Reading mutations in a minibinder against a haloacid dehalogenase-like hydrolase

The target is a haloacid dehalogenase-like hydrolase from Alphaproteobacteria, or possibly one domain of it. Its site combines helical surface, a stretch of strand and several loops, with charged side chains set among hydrophobic ones. The binder is a minibinder of 81 residues. All structures and outcomes here come from model predictions, and none from experiment.

Target sequence: MLIGIDFDNTLAGYDHVFVAAAGGRGWLPAGFEGGKRAVRDAVRGLADGELKWMELQGEVYGPRMPQAELIEGADRFLHRCRAGGVPVVVVSHKTEFGHFDPTRTRLHDAARAWMTAKGFFEPGGFAVADAFFEPTRAGKIARIKALGCDVFIDDLEEVLLDPGFPSACRRLHLAGAAAGLGHGPFASYPGWAEIHDAVFPPS

Starting binder sequence: DDDDDDDNDLYRRLYKKFKKKYDKLLEKHNKLNVAGKLTPKIVKKFLKKFRKLFKKMLVLAKLAGDKNDILYDDEDSITAS

Structure prediction before any mutation:
């Protein structure tokens, strides 16, 4: 069994990074509460808000990548895969550069450096076999198929609903708070604990 | 009613024209990057052109009534499309 896992908002969490970046630019009201989606909605409401939102994404996924945190429960899942001898790959749709980022941080390199610092590839860490960063969604799906993933875990319904998605691959949706709302050709879960039990059922 | 549909088609065609210009500019940037020839001055010039083209694309997407469908159909333009 080969398990493929998405990267952004599946393994790497950015809620606090978006708040810090938008706050540092003066784009959030005092006492702001919420995560990435609340930041997006607030920033898009500003003058040139779509442009500001693209600039903010470039900053967060580029130079601020080291500030990302592993999403709760992902570490326990990865340790369980390692303990069971279940190989894991990361397959991500990611552009090479953030829009309008003056540092020109290479986003694939920043993501891989973060994973390396977290011990993703270390036999003594998470022992993830490799990571693949594809510039297009079609490229990501082709990679999932070429690797022969038996399970794929992603937060984005659009990826899991793609007509080209390999039919033999079991799709698990990391839905978060929206878990009770989705009804795709895949199971939706509120968090990594539920995904863990779906992949490694008790007994 | 037909006139509204014809206007939307015009704005979508103009959007695609500027999207092609944006993509060609990005390809030129990426070739210089691979060659190790991106200086701070060259990067600054590219970013100015990217912003200018993106603003035109945003206006056209808004006029077409397709802003969310044209630019991105999720919350993130870097990690999904």
């Amino acid at each position: 069994m080969l398990i493929g896992i998405d990267f952004d908002n599946t393994l790497a969490g950015y809620d606090h990074v978006f708040v810090a970046a938008a706050g540092g630019r003066g784009w959030l009201p005092a006492g702001f509460e919420g995560g990435k989606r609340a930041v997006r909605d607030a920033v898009r409401g500003l003058a040139d808000g779509e442009l500001k939102w693209m600039e903010l994404q470039g900053e967060v996924y580029g130079p601020r990548m080291p500030q990302a945190e592993l999403i709760e429960g992902a570490d326990r899942f990865l340790h369980r895969c390692r303990a069971g001898g279940v190989p894991v790959v990361v397959v991500s749709h990611k552009t090479e550069f953030g829009h309008f980022d003056p540092t020109r941080t290479r986003l694939h390199d920043a993501a891989r450096a973060w994973m390396t610092a977290k011990g993703f590839f270390e036999p003594g860490g998470f022992a993830v076999a490799d990571a693949f960063f594809e510039p297009t969604r079609a490229g990501k799906i082709a990679r999932i198929k070429a690797l022969g993933c038996d399970v794929f875990i992603d937060d984005l319904e659009e990826v899991l609903l793609d007509p080209g998605f390999p039919s033999a691959c079991r799709r698990l949706h990391l839905a978060g708070a929206a878990a009770g709302l989705g009804h795709g050709p895949f199971a939706s879960y509120p968090g990594w604990a539920e995904i863990h039990d779906a992949v490694f059922p008790p007994s | 009613d037909d006139d509204d549909d014809d206007d939307n088609d015009l704005y979508r065609r103009l959007y695609k024209k500027f999207k092609k210009k944006y993509d060609k500019l990005l390809e030129k940037h990426n070739k210089l990057n691979v060659a190790g020839k991106l200086t701070p001055k060259i990067v600054k010039k590219f970013l100015k052109k990217f912003r200018k083209l993106f603003k035109k694309m945003l206006v056209l997407a808004k006029l077409a009534g397709d802003k969310n469908d044209i630019l991105y159909d999720d919350e993130d333009s870097i990690t999904a499309s």

At the start, the binder's first helix lies by target Phe97 and Arg104. Its second helix meets target Leu51, Met54 and Phe100, and its third reaches target Glu50. Its tail, from Glu75 onward, runs past target Gln57, Tyr61 and His93. Each step mutates the running best, initially this starting design, and is compared with it.

Step 1 is D74M, in the third helix, and on a quick pass the prediction is that it helps binding. Binder Asp74 only grazes target Arg44 and Glu158, whereas Met74 rests against target Met54. The binder repositions, bringing its Tyr22 against target His99, while its Glu75 and Asp76 lose salt bridges. Trading a poorly engaged charge for a hydrophobic contact plausibly outweighs those losses. D74M is carried forward.

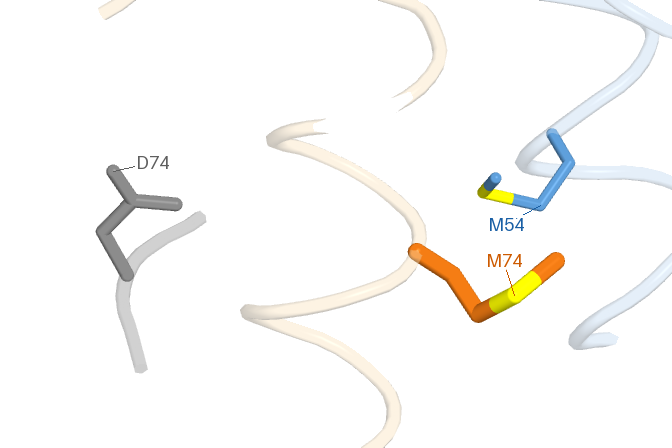
D74M beside target Met54, with the old binder overlaid on the new pose, the old side chain gray, the new one orange and target residues blue. In every panel, a dashed line is a polar contact in that particular model; some don't hold up in repeat predictions, and the text doesn't count them.

When step 2 introduces K55Q, E75D, I78M and A80L into the running best, predicted binding declines. In the second helix, binder Gln55 gives up the lysine's salt bridge to target Asp48. In the tail, the shorter Asp75 keeps a salt bridge to target Arg44 but loses the hydrogen bond to target Trp53. Binder Met78 lacks the isoleucine's backbone hydrogen bond to target Thr95, and Leu80 makes only glancing contact. Any of these could contribute, and all are dropped.

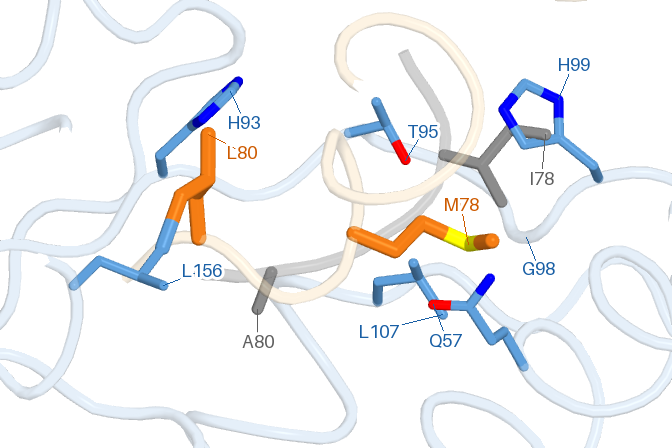
I78M and A80L among target His93, Thr95, His99 and Leu107, with the old binder overlaid on the new pose.

In step 3, it seems from the prediction that R51Q and A80M together are unfavorable to binding. Binder Gln51, in the second helix, still lies against target Leu51 and Phe100, but offers target Glu55 a neutral hydrogen bond in place of a salt bridge. Binder Met80 leaves target Lys94 for His93, Arg137 and Leu156. The lost charge pairing is a plausible cost, though it is not isolated. Neither mutation is kept.

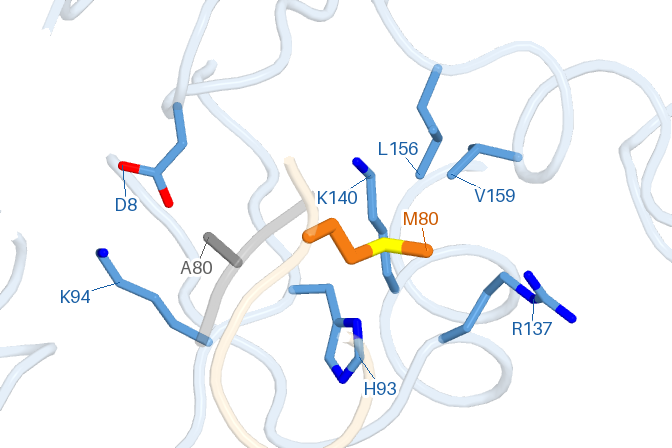
A80M near target His93, Lys94, Arg137 and Leu156.

When you put F50R and I78Q into the binder in step 4, expected affinity falls. Binder Phe50, in the second helix, had rested on target Phe100, and binder Ile78 on target Met54 and His99. The mutant cannot be placed reliably, so its contacts are unknown. Putting polar groups into hydrophobic contacts may be the problem, and the pair is discarded.

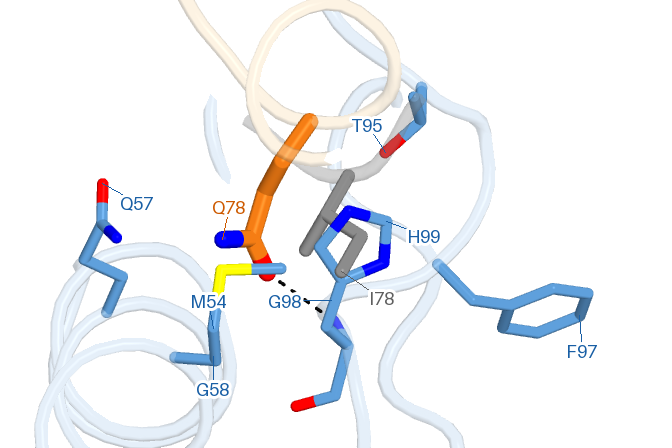
I78Q near target Met54, Thr95 and His99.

Step 5 is S77Q, in the tail, which on a quick pass seems to hurt predicted binding. The backbone hydrogen bond at binder position 77 switches from target His99 to Thr95, while binder Ile78 loses its own bond to Thr95. Binder Tyr22 also leaves target His99. The longer side chain appears to rearrange the tail without adding a grip of its own, so serine stays.

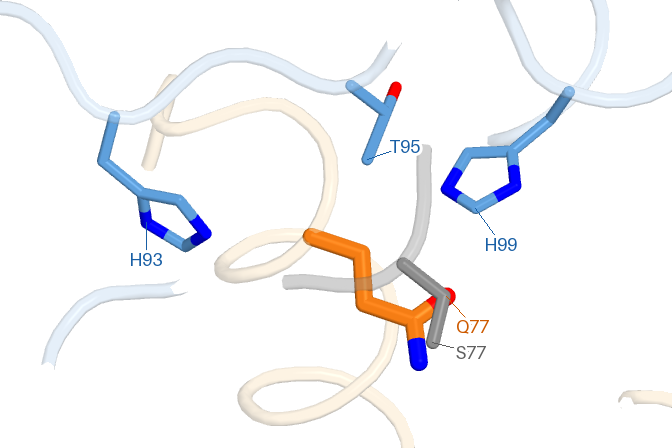
S77Q beside target His93, Thr95 and His99.

With N33D introduced into the first helix in step 6, modelled binding improves. Binder Asp33 keeps the asparagine's contact with target Phe97 and adds a salt bridge to target Arg106. The two side chains are nearly the same shape, so the new charge is the likely benefit in this pose. N33D joins the running best.

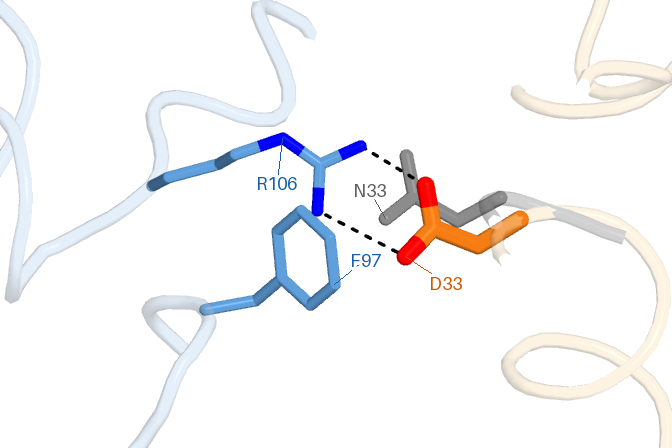
N33D with target Phe97 and Arg106.

In step 7, S81N, at the tip of the tail, seems inconsequential for predicted binding. Binder Ser81 only brushes target Asn9 and Leu156, and Asn81 settles against Leu156. Meanwhile the binder's third helix loses contacts with target Glu50 and Met54, perhaps cancelling any gain. The running best is unchanged.

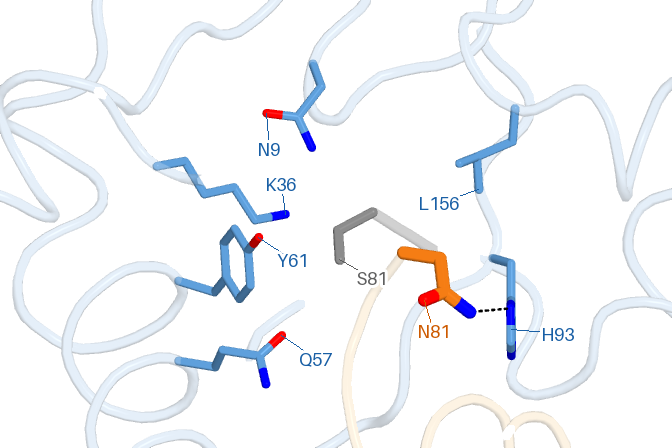
S81N near target Asn9 and Leu156.

When you put D33Q into the binder in step 8, predicted affinity falls sharply. Glutamine cannot reproduce the salt bridge from binder Asp33 to target Arg106, and no dependable model of the complex emerges. This arrangement may rely on that charge, although its loss hardly explains so large a drop, given that the earlier neutral asparagine was tolerated. Asp33 stays.

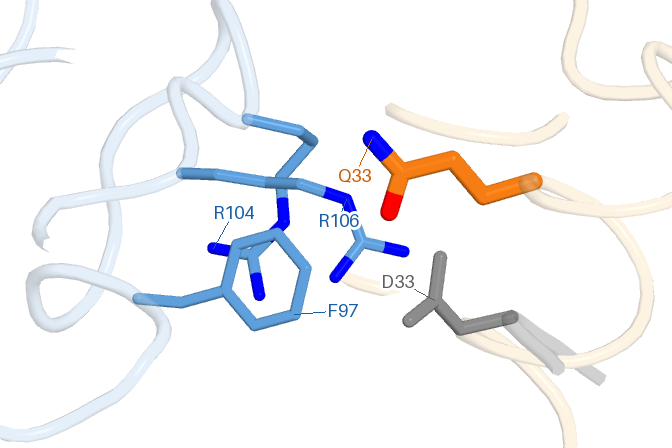
D33Q near target Phe97, Arg104 and Arg106.

Step 9 is R51K, and a quick pass predicts that it is binding-neutral. Binder Lys51 keeps the salt bridge to target Glu55 and the contact with target Phe100, losing the arginine's hydrogen bond to the Phe100 backbone. A positive charge on a long stalk seems to be enough here. With no gain, the mutation is not adopted.

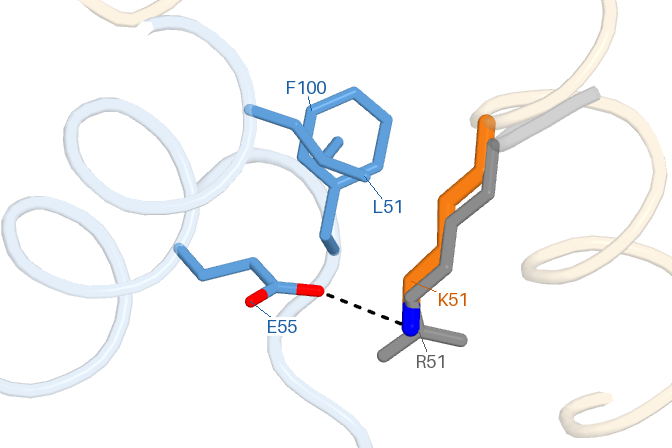
R51K with target Leu51, Glu55 and Phe100.

When step 10 introduces Y22M, H29A, D33A and S77N, predicted binding declines steeply. The first three strip polar groups from the first helix, where binder Tyr22 had bonded to target His99, binder His29 to target Arg104, and binder Asp33 to target Arg106. Binder Ser77 was only lightly engaged. The mutant's placement is too uncertain to read, but removing those anchors together is a likely cause. The set is rejected.

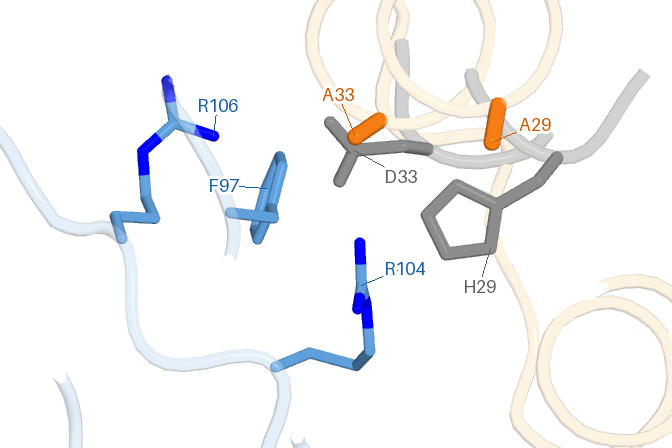
D33A and H29A near target Phe97, Arg104 and Arg106.

In step 11, the combination of H29F, V43T, E75S and A80K appears unfavorable to modelled binding. Binder Phe29 touches target Arg104 but cannot make the histidine's hydrogen bond, and binder Thr43, in the second helix, moves from target Arg104 to Pro102. In the tail, Ser75 gives up the glutamate's links to target Arg44 and Trp53, while Lys80 meets target His93. New bonds from binder Asn30 and Asp33 to target Arg104 apparently do not compensate, and nothing is kept.

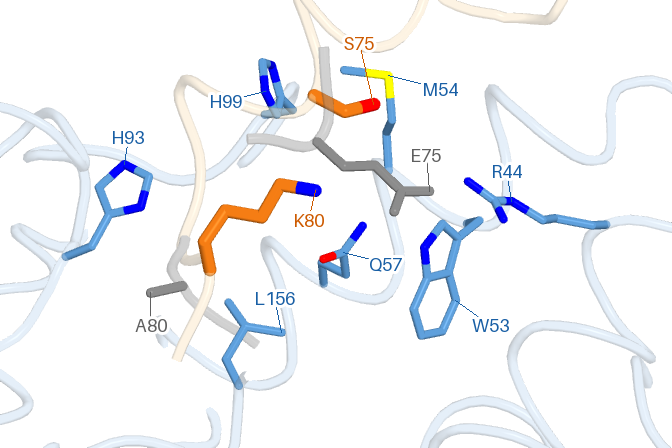
E75S and A80K near target Arg44, Trp53 and His93.

When you put H29M, V43T, R51K and D76P into the binder in step 12, expected affinity rises. Binder Asp76 had made little contact, but Pro76 nestles against target Gln57 and Tyr61, and its backbone bonds to that of target Thr95. Proline may also stiffen the tail. The binder resettles, with its Met29, Asn30, Asp33 and Leu38 gathered around target Arg104, and Asp33 leaves target Phe97 and Arg106. Binder Thr43 meets target Pro102, and binder Lys51 holds target Glu55. No single mutation can claim the gain, and all four are carried forward.

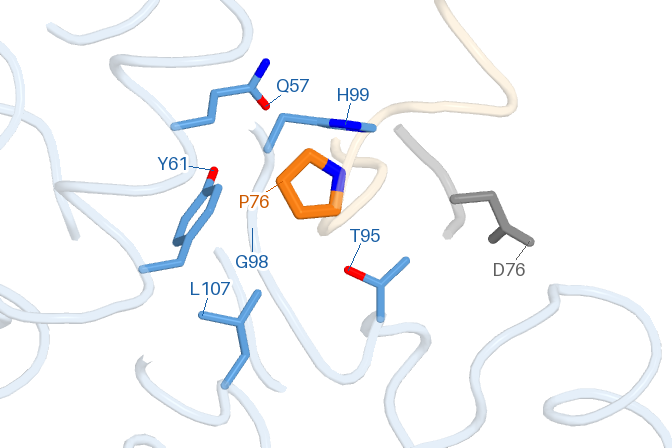
D76P by target Gln57, Tyr61 and Thr95, with the old binder overlaid on the new pose.

Step 13 is F54Y, in the second helix, and on a quick pass it seems to hurt predicted binding badly. Binder Phe54 sits among target Leu51, Met54 and Phe100. Tyrosine keeps those neighbors and even adds a hydrogen bond to target His99, but binder Leu71 loses target Glu50 and Met54, and binder Met74 loses target His99. The hydroxyl may crowd a snug hydrophobic spot and displace the third helix. Phe54 stays.

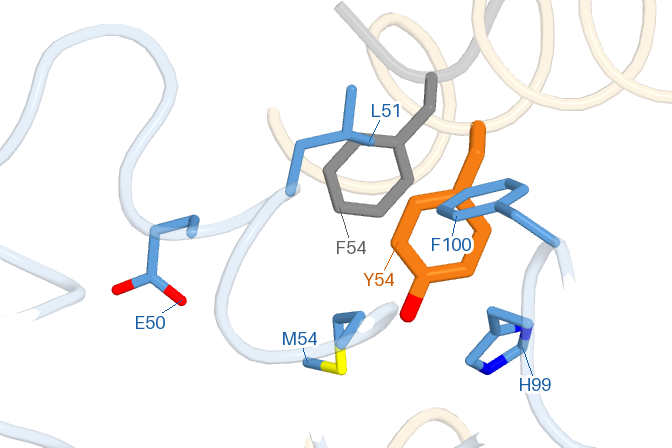
F54Y among target Leu51, Met54, His99 and Phe100.

When step 14 introduces D33Q and S81N into the running best, computed binding improves. Binder Gln33 replaces a salt bridge to target Arg104 with a hydrogen bond and close contact, and the backbone bond at binder position 81 moves from target Arg37 to Asn9. Alone in the earlier pose, D33Q was strongly unfavorable and S81N neutral. Position 33 now faces a different arginine, so context probably matters, though the two effects cannot be separated. Both are kept.

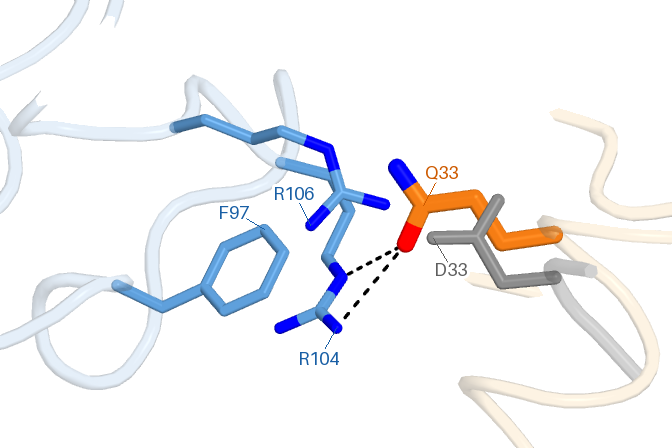
D33Q near target Phe97, Arg104 and Arg106.

In step 15, it seems that L47I with E75S is highly unfavorable to predicted binding. In the second helix, binder Ile47 touches target Phe100 and Pro102 just as leucine did. Binder Ser75, however, loses the glutamate's hydrogen bonds to target Trp53 and Gln57, and binder Tyr72 and Thr79 lose bonds to target Glu158 and Asn9. The contacts point toward the shortened side chain at 75, without proving it. The pair is dropped.

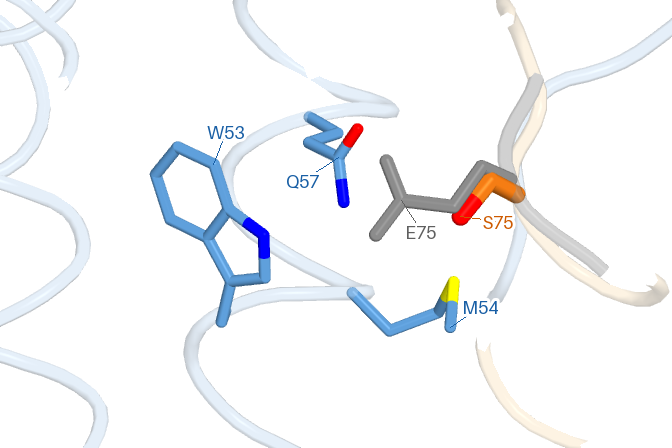
E75S beside target Trp53, Met54 and Gln57.

When you put L58V, P76V, S77G and N81Q into the binder in step 16, modelled affinity falls a long way. Binder Val58 still reaches target Glu50 from the second helix, but the tail rearranges. Binder Val76 abandons the proline's place by target Gln57, Tyr61 and Thr95, Gly77 loses the serine's hydrogen bond to target Asp8, and Gln81 bonds to target Lys36 instead of Asn9. Losing a proline and gaining a glycine may leave the tail too flexible. None is kept.

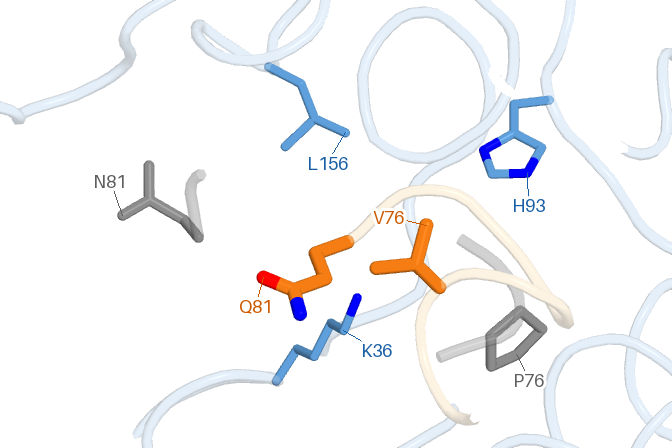
P76V and N81Q near target Lys36, His93 and Leu156, with the old binder overlaid on the new pose.

Step 17 combines Q33R, N68D, L71F and E75S, and a quick pass predicts serious harm to binding. In the third helix, binder Asp68 gains a salt bridge to target Arg44, and Phe71 spreads over more of the target than leucine did. But binder Arg33 leaves target Arg104 and brings a positive charge close to target Arg106, while binder Ser75 again forfeits the bonds to target Trp53 and Gln57. Repulsion and lost bonds plausibly outweigh the additions, and the set is discarded.

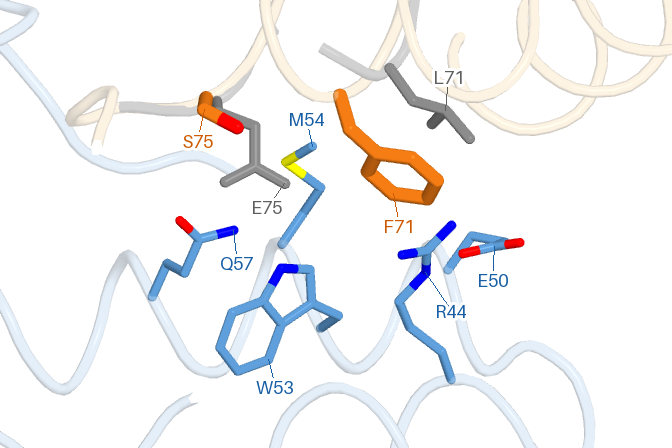
L71F and E75S near target Arg44, Glu50, Trp53, Met54 and Gln57.

When K51F is introduced in step 18, predicted binding declines. Binder Phe51 keeps the lysine's contacts with target Leu51 and Phe100 and reaches target Asp48, but cannot form the salt bridge to target Glu55. Binder Leu71 also comes away from target Glu50 and Met54. Together with the arginine, lysine and glutamine variants, this suggests that the position needs a positive charge. Lys51 stays.

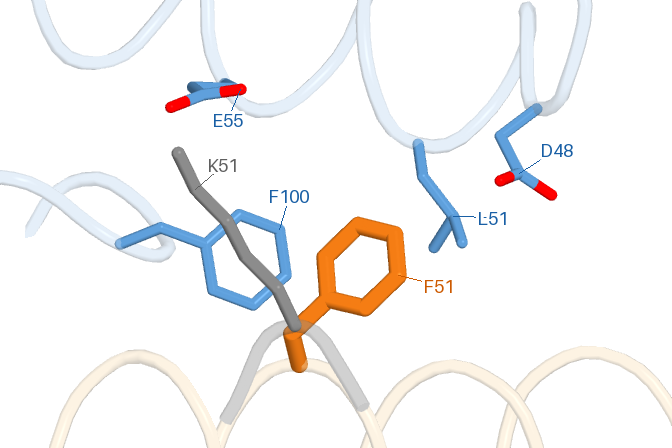
K51F with target Asp48, Leu51, Glu55 and Phe100.

The best design overall is the one from step 14, carrying H29M, N33Q, V43T, R51K, D74M, D76P and S81N. It is predicted to bind far better than the start, with a confidently modelled interface.

Final binder sequence: DDDDDDDNDLYRRLYKKFKKKYDKLLEKMNKLQVAGKLTPKITKKFLKKFKKLFKKMLVLAKLAGDKNDILYDMEPSITAN

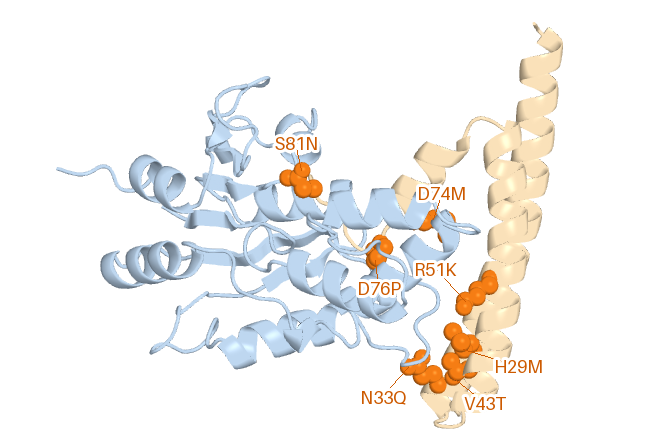
The whole final complex, with the target pale blue, the binder pale orange and side chains that differ from the start as orange spheres.

The predictions favor a hydrophobic center, with binder Leu47, Phe50 and Phe54 covering target Phe100, and Phe54 and Leu71 against target Met54. Methionine is preferred to aspartate at binder position 74, which ends up against target His99. Beside this center, they favor lysine or arginine at binder position 51 to pair with target Glu55, and retain binder Lys55 opposite target Asp48. Around target Arg104, binder Met29 and Leu38 supply contact while Asn30 and Gln33 supply hydrogen bonds, though the preference at 33 depends on the pose.

In the tail, the favored pattern is Glu75 bonding to target Trp53 and Gln57, Pro76 against target Tyr61, and small polar residues at 77, 79 and 81 reaching target Asp8 and Asn9. The predictions disfavor a hydroxyl on the ring at binder position 54 and the loss of charge at 51. On weaker evidence from combined mutations, they also argue against shortening Glu75, loosening the tail, making positions 50 and 78 polar, and placing a positive charge near target Arg106.